# Fitting a nanobody to the charged helices of an eCIS core domain protein

How does a binder grip a surface whose few nonpolar spots lie among charges of both signs? That was the problem posed by this site on an eCIS core domain-containing protein from Rhodobacterales. Its helices offered alanines and a leucine, surrounded by glutamates, lysines and other polar groups that are costly to take out of water unless they find new partners.

The target sequence: MPISAEEIAAKVEATKGRKAKRRKLTSEPEGTKGKKLPSDLRKGLEAHFGSKLSKVKVHIGGNAKDLCKELRAKAFTIGNDLYLARPASAKDNNLLVHELAHVLQQGRGRMPKPRDGQALVSK

The starting nanobody: QVQLQESGGGLVQAGGSLRLSCAASGSVVSWNPVTWYRQAPGKQREWVATMVPTGLTLYASSVEGRFTLSRDNAKNTVYLQMNSLKPEDTAVYYCNLFRDDDSYWGQGTQVTVSS

Backbone model:
């Protein structure tokens, strides 16, 4: 689903003022399949934040759903890896921009380096 | 959970005006982003405008200056005032509310602008 830079900017503005929070996980993500960000989404976020996001991967499957349930969240991030509770969410631009905007705000325009056993969530 | 209902669409001549309403089933419009999209036949859905919880409004360049968002928190309703309508504005208009990592969509309201 293509998304314009104008829409991305509006969605980022809608998340302003709330940074992602670090939460400890009981186990690490396993068995997921990662895919690159959709190119329109990546380019719009890169333009907005002034950073490179080519290493960002969106993960579904494996234990991602269970870890999201532990965090009471629909998504979480570790380093450059965004994990989703539901496979359909990988095509949900609202969710993807919302989660990445929180994480990028926390990292001052960059994806924060991972910390041992910790995930970033927008709650 | 959250139910949205669009209304106010119809047939109007070019240069005319319409006001669309997006009514929510709870006290949610003041706390969550509300976005209007439109989709014409054979085209991809297009972002139109967003109201953020603070009341800041943002518009697509194709509608800026002609369309105005407002809200009535007591009625849990966001309005899209559409002025100087053009045939290119003809579409089904949908409202979206984003809350707790979920999108809620209305059924859409048809706007038809005749020349």

A structure prediction model supplied every structure and judged every outcome here, so nothing was measured in an experiment.

At the start, the nanobody's framework, CDR1 and CDR2 met the target helix bearing E6, E7, A10, K11, E13 and A14. CDR3 reached a second patch, formed by target K74 in a loop and N94, L95, H98 and E99 in another helix. Each round mutated the incumbent, the best design so far, and was judged against it.

## Round 1: T54S and S103D

T54S in CDR2 and S103D in CDR3 together ranked far worse than the starting design. Binder T54 had made no consistent contact, while S103 had hydrogen-bonded to target N94. The variant could not be placed reliably, so its contacts were unknown. One possible cause was that aspartate at 103 brought a negative charge near target D92.

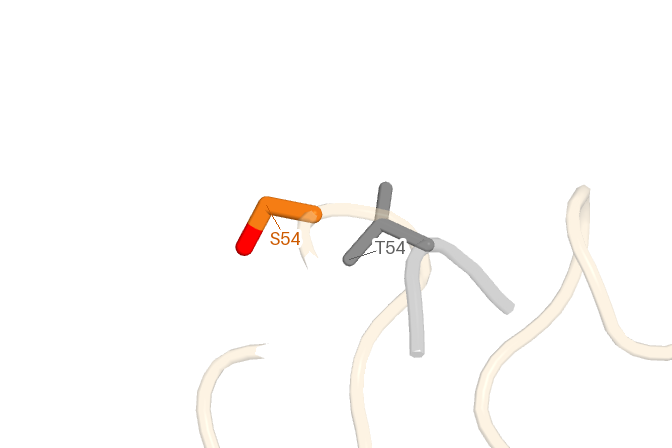
T54S, with the old side chain in gray and the new in orange; target residues, blue in close-ups, are too distant to appear here. Dashes in these pictures mark polar contacts in a single prediction; the text goes by what most predictions agree on, which may be fewer bonds.

## Round 2: F98Y and D101L

The CDR3 mutations F98Y and D101L were predicted to impair binding. Binder F98 had rested against target N94, L95 and H98, and tyrosine lost the contact with L95. Leucine at 101 still lay against target K74 and L95, and its backbone hydrogen-bonded to K74. It removed a negative charge near target E99, but replaced aspartate's hydrogen bond to H98 with simple packing. The loss at either position may have outweighed the gains.

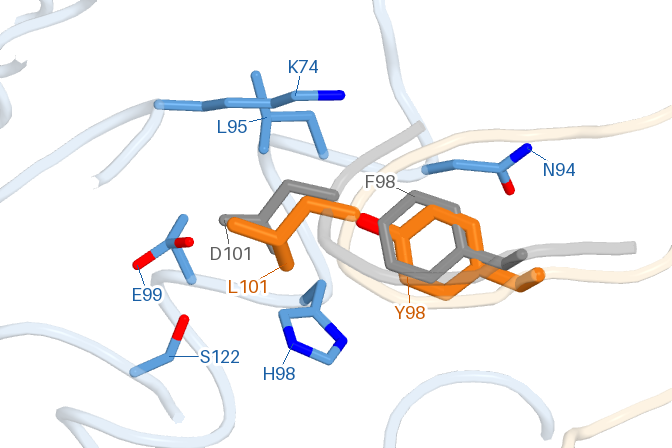
D101L and F98Y beside target K74, N94, L95, H98 and E99.

## Round 3: V52F and F98Y

Combining V52F in CDR2 with F98Y gave a design that ranked far worse. Binder V52 had fitted against target E13 and A14, and the variant had no dependable binding pose. A phenyl ring may have been too large for the space beside that helix, although the tyrosine could also have contributed.

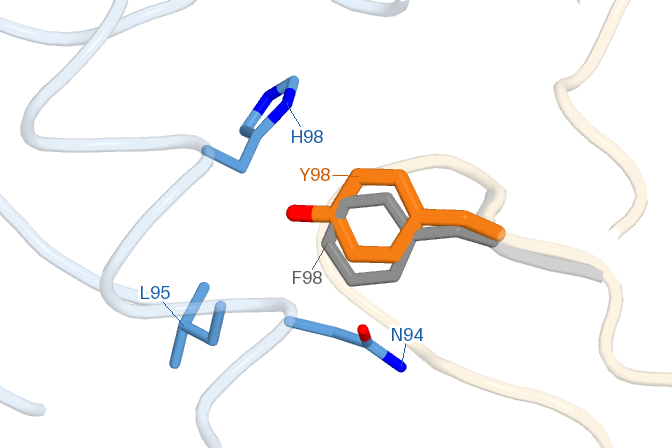
F98Y laid onto the earlier design's pose, with target N94, L95 and H98.

## Round 4: T50Y and L56A

T50Y and L56A, both in CDR2, were predicted to impair binding severely. Binder T50 had only grazed target A10, while L56 had leaned on E13. No trustworthy complex emerged. Plausibly the tyrosine crowded the helix, or alanine was too short to reach the glutamate.

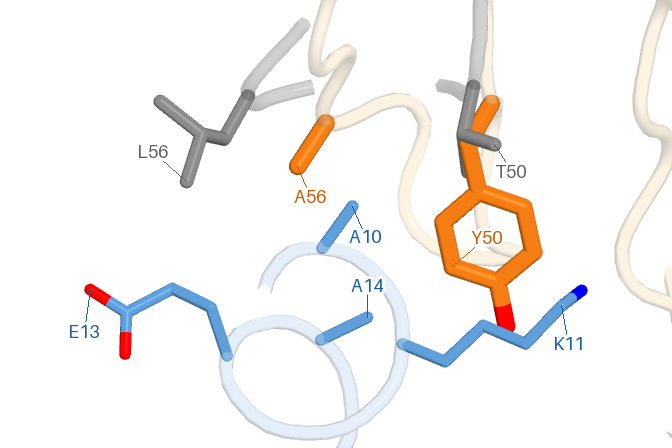
T50Y and L56A near target A10, K11, E13 and A14.

## Round 5: N96D and S103N

With N96D and S103N in CDR3, the design ranked worse. Locally, the contacts looked richer. Binder D96 hydrogen-bonded to target N94, which N96 had only brushed, and N103 bonded to target D92 as well as N94. Elsewhere, however, binder D101 lost its hydrogen bond to target H98. That loss, or the cost of another carboxylate in an already acidic loop, may have outweighed the new bonds.

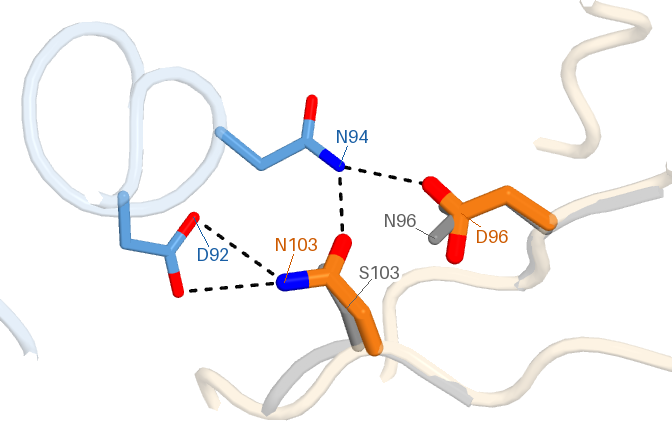
S103N and N96D with target D92 and N94.

## Round 6: V52F and P53S

The neighbouring CDR2 mutations V52F and P53S ranked far worse. Binder V52 had sat against target E13 and A14, with P53 just skimming A14, and the variant found no convincing placement. Added bulk at 52 was again a suspect, but removing proline could also have loosened the loop.

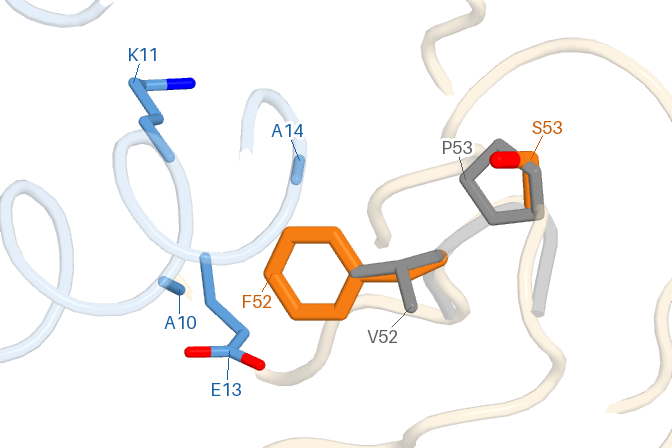
V52F and P53S overlaid on the earlier design's pose, beside target A10, K11, E13 and A14.

## Round 7: V52W and D102W

Introducing tryptophans through V52W in CDR2 and D102W in CDR3 greatly impaired predicted binding. The first put a still larger ring where valine had met the helix. The second removed the carboxylate that had formed a salt bridge with target K74. Either might explain why the model could not settle on a pose.

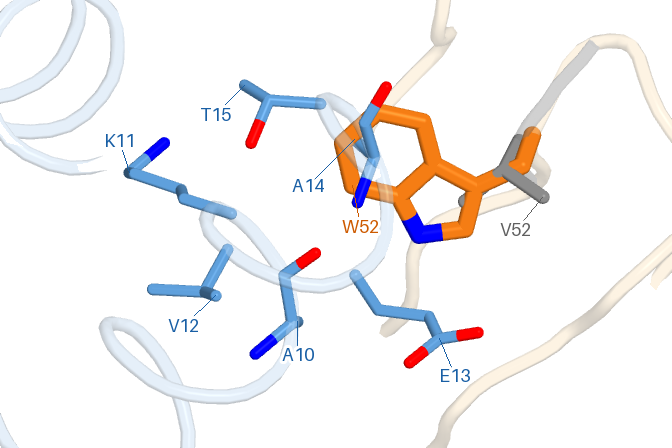
V52W laid onto the earlier design's pose, along target residues A10 through T15.

## Round 8: L58S and D102L

L58S in CDR2, paired with D102L in CDR3, ranked far worse. Binder L58 had covered target A10 and E13, a reach that serine was unlikely to match. Leucine at 102, like tryptophan, could not pair with the charge of target K74. These explanations remained inferences, since the variant's position on the target was uncertain.

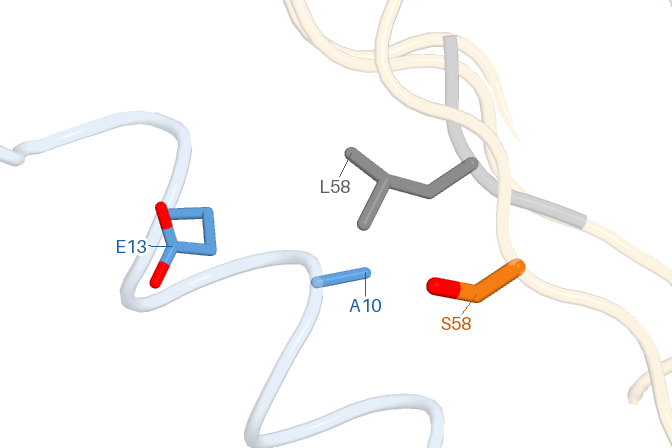
L58S next to target A10 and E13.

## Round 9: L58K and S103N

L58K in CDR2, paired with S103N in CDR3, ranked better, and this design replaced the starting one as the incumbent.

Binder K58 still lay against target A10, though no longer against E13. Lysine has a long hydrocarbon stem that serine lacks, and its positive tip may have suited a helix rich in glutamates, even though no salt bridge appeared. Binder N103 hydrogen-bonded to target D92 and N94, as a neutral amide can without charge repulsion, and the unchanged binder N96 gained a hydrogen bond to N94. Because S103N had also been part of the losing pair in round 5, it did not guarantee improvement, and the credit belonged to the combination.

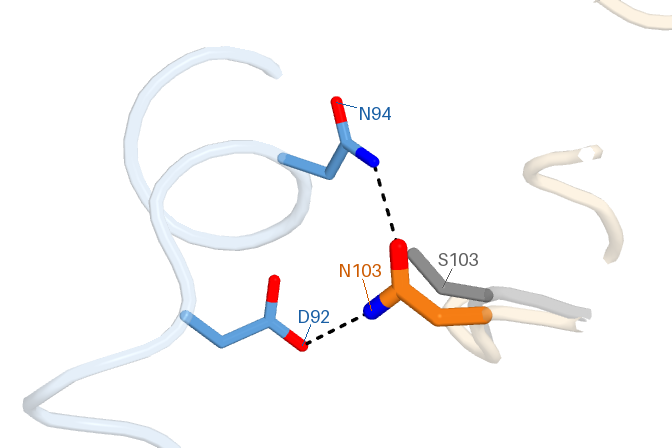
S103N facing target D92 and N94.

## Round 10: F98Y and D102E

The conservative CDR3 mutations F98Y and D102E ranked worse than the new incumbent. Binder Y98 kept the ring's contacts with target N94, L95 and H98 and added a hydrogen bond to the L95 backbone. Binder E102 preserved the salt bridge with target K74, packed against that lysine, and also paired with target R86. These apparent gains did not explain the decline.

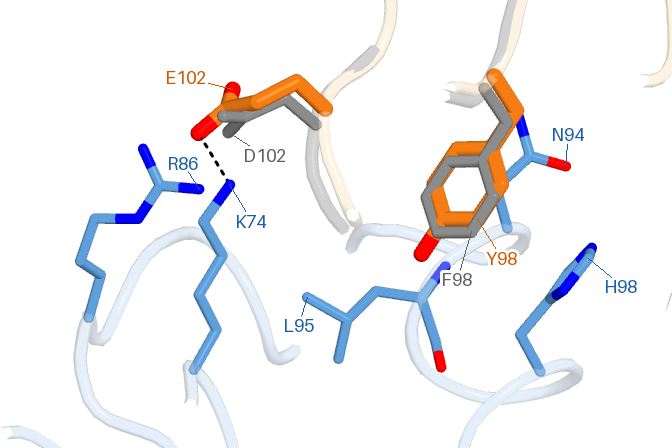
F98Y and D102E among target K74, R86, N94, L95 and H98.

## Round 11: F98Y and N103D

Predicted binding fell sharply with F98Y and N103D in CDR3. The amide of binder N103 had bonded to target D92 and N94, and the variant gave no reliable complex to compare. Aspartate has nearly the same shape, but its charged side chain cannot donate a hydrogen bond and would be expected to repel D92. That reading fitted round 1, although neither round tested the aspartate alone.

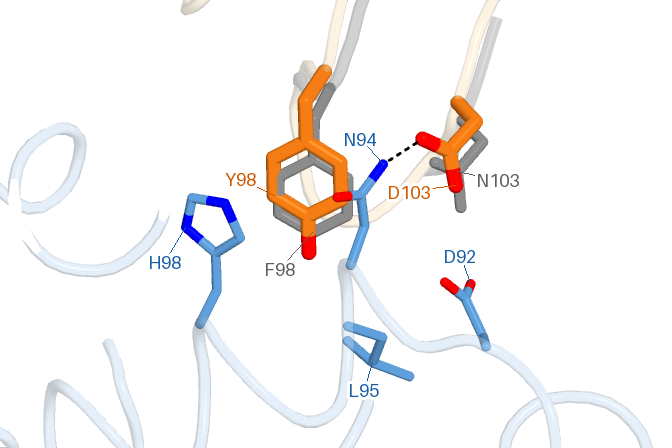
F98Y and N103D with target D92, N94, L95 and H98.

## Round 12: F98Y and D101P

F98Y returned alongside D101P, and the pair ranked far worse. In the incumbent, binder D101 had lain against target K74 and L95, despite the like charge of E99 nearby. The variant could not be positioned with confidence. Proline restricts the backbone, so it may have bent CDR3 out of the shape that presented its neighbours to K74.

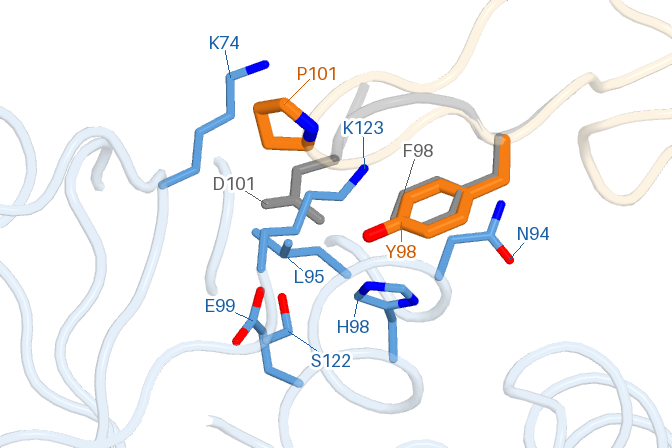
F98Y and D101P superimposed on the earlier design's pose, near target K74, N94, L95, H98 and E99.

## Round 13: L56F and Y59N

The CDR2 mutations L56F and Y59N were predicted to improve binding, and they joined L58K and S103N in the incumbent.

Binder F56 rested on target E13, as leucine had, and its broad ring may have covered the glutamate's hydrocarbon stem more fully. Binder T35 in CDR1 also came into contact with target K11. Position 59 had no lasting contact before or after, which made F56 the more obvious explanation, but an indirect effect of N59 could not be excluded.

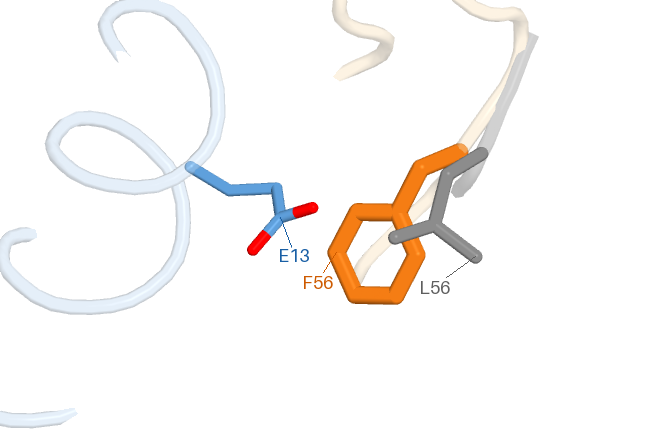
L56F beside target E13.

## Round 14: F56Q and F98M

Replacing aromatic rings through F56Q in CDR2 and F98M in CDR3 gave a design that ranked worse. Binder Q56 scarcely reached target E13, consistent with a need for nonpolar bulk there.

Binder M98 still met target N94, L95 and H98, but the surroundings shifted. The backbone hydrogen bond of binder D100 moved from target K74 to H98, while binder D101 left L95 and bonded to the K74 backbone. In the framework, Y37 gained a hydrogen bond to target N94, and R45 lost touch with target M1. Either the thinner contact at 56 or this rearrangement could have been responsible.

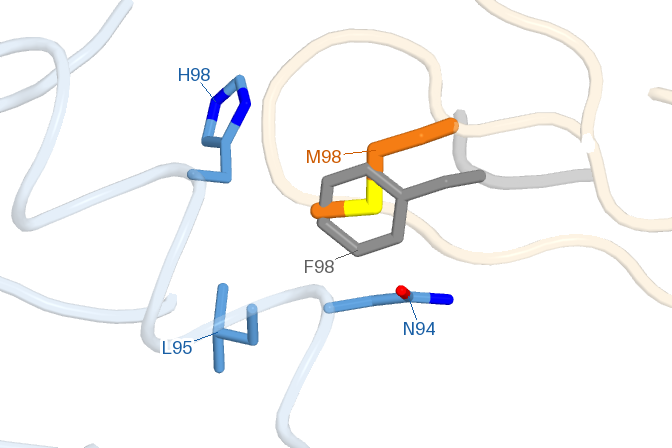
F98M against target N94, L95 and H98.

## Round 15: V52F and N103S

V52F in CDR2, with the CDR3 reversion N103S, ranked far worse. This time there was a pose to inspect. Binder F52 touched target A10 and A14 in place of E13 and A14, and binder T35 lost its contact with target K11. Meanwhile, serine at 103 kept the hydrogen bonds to target D92 and N94. This suggested, without isolating the cause, that the larger ring had disturbed how the helix sat on the nanobody.

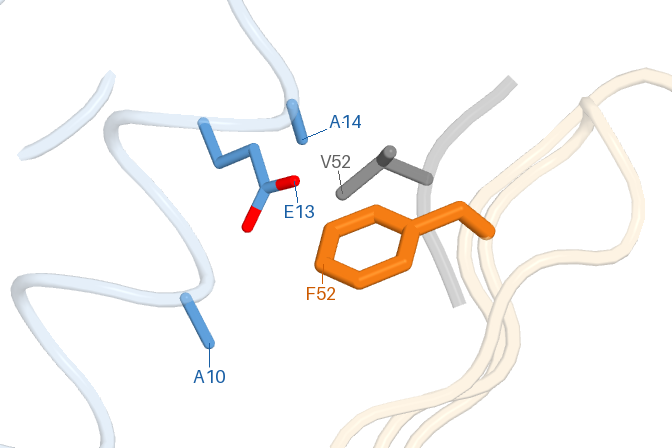
V52F with target A10, E13 and A14.

## Round 16: V52F and N96V

V52F in CDR2 and N96V in CDR3 were predicted to impair binding greatly, so the incumbent stood. Binder N96 had hydrogen-bonded to target N94, which a valine side chain cannot do. No credible pose was found, and the lost bond may have compounded crowding at 52.

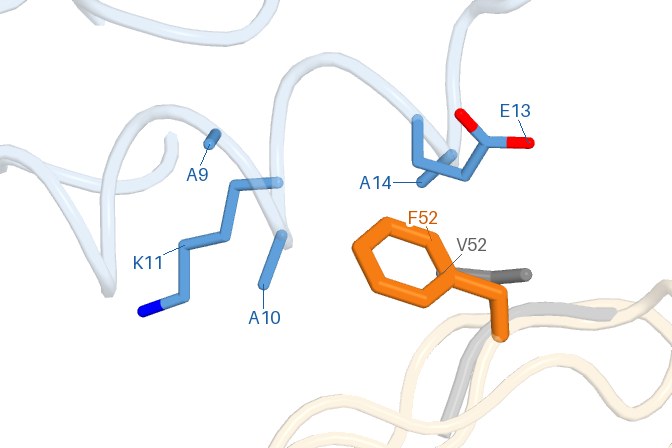
V52F placed on the earlier design's pose, near target A9, A10, K11, E13 and A14.

## The design carrying L56F, L58K, Y59N and S103N

The best design overall came from round 13. It ranked far better than the start, and its interface was predicted with confidence.

Its sequence: QVQLQESGGGLVQAGGSLRLSCAASGSVVSWNPVTWYRQAPGKQREWVATMVPTGFTKNASSVEGRFTLSRDNAKNTVYLQMNSLKPEDTAVYYCNLFRDDDNYWGQGTQVTVSS

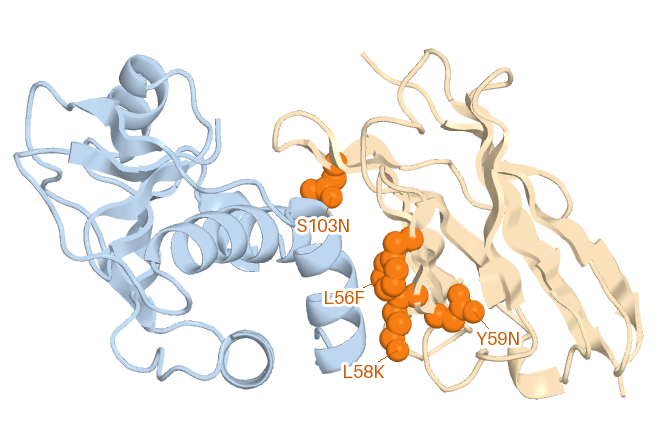
The whole final complex, with the target in pale blue, the binder in pale orange and the side chains that differ from the start as orange spheres.

## What this target wants from a binder

The modelled interface rested partly on residues that were never mutated, so their alternatives remained untested. Binder Y37 hydrogen-bonded to target E7 and K11, binder W47 lay across target E6, E7 and A10, and binder S61 bonded to E6. Binder P33, T35, Q44 and R45 added packing. Elsewhere, mutations always came in pairs, so the preferences at single positions were inferred.

Along the helix bearing target A10, E13 and A14, the predictions favored a compact valine at binder position 52, a large nonpolar side chain such as phenylalanine at 56, and lysine's long stem and positive tip at 58. They disfavored designs with aromatic rings at 50 or 52, alanine or glutamine at 56, or serine at 58.

In CDR3, they favored phenylalanine at 98 against target N94, L95 and H98, and every design with tyrosine or methionine there ranked worse. They also favored keeping the aspartates at binder 100 to 102 around target K74, with neutral amides at binder 96 and 103 facing the patch formed by target D92 and N94. The choices to avoid, on these predictions, were acids at 96 or 103, valine at 96, and nonpolar replacements at 101 or 102. Negative charge appeared to suit the part of the loop beside the target's lysine, while neutral hydrogen-bonding groups suited the part beside its aspartate.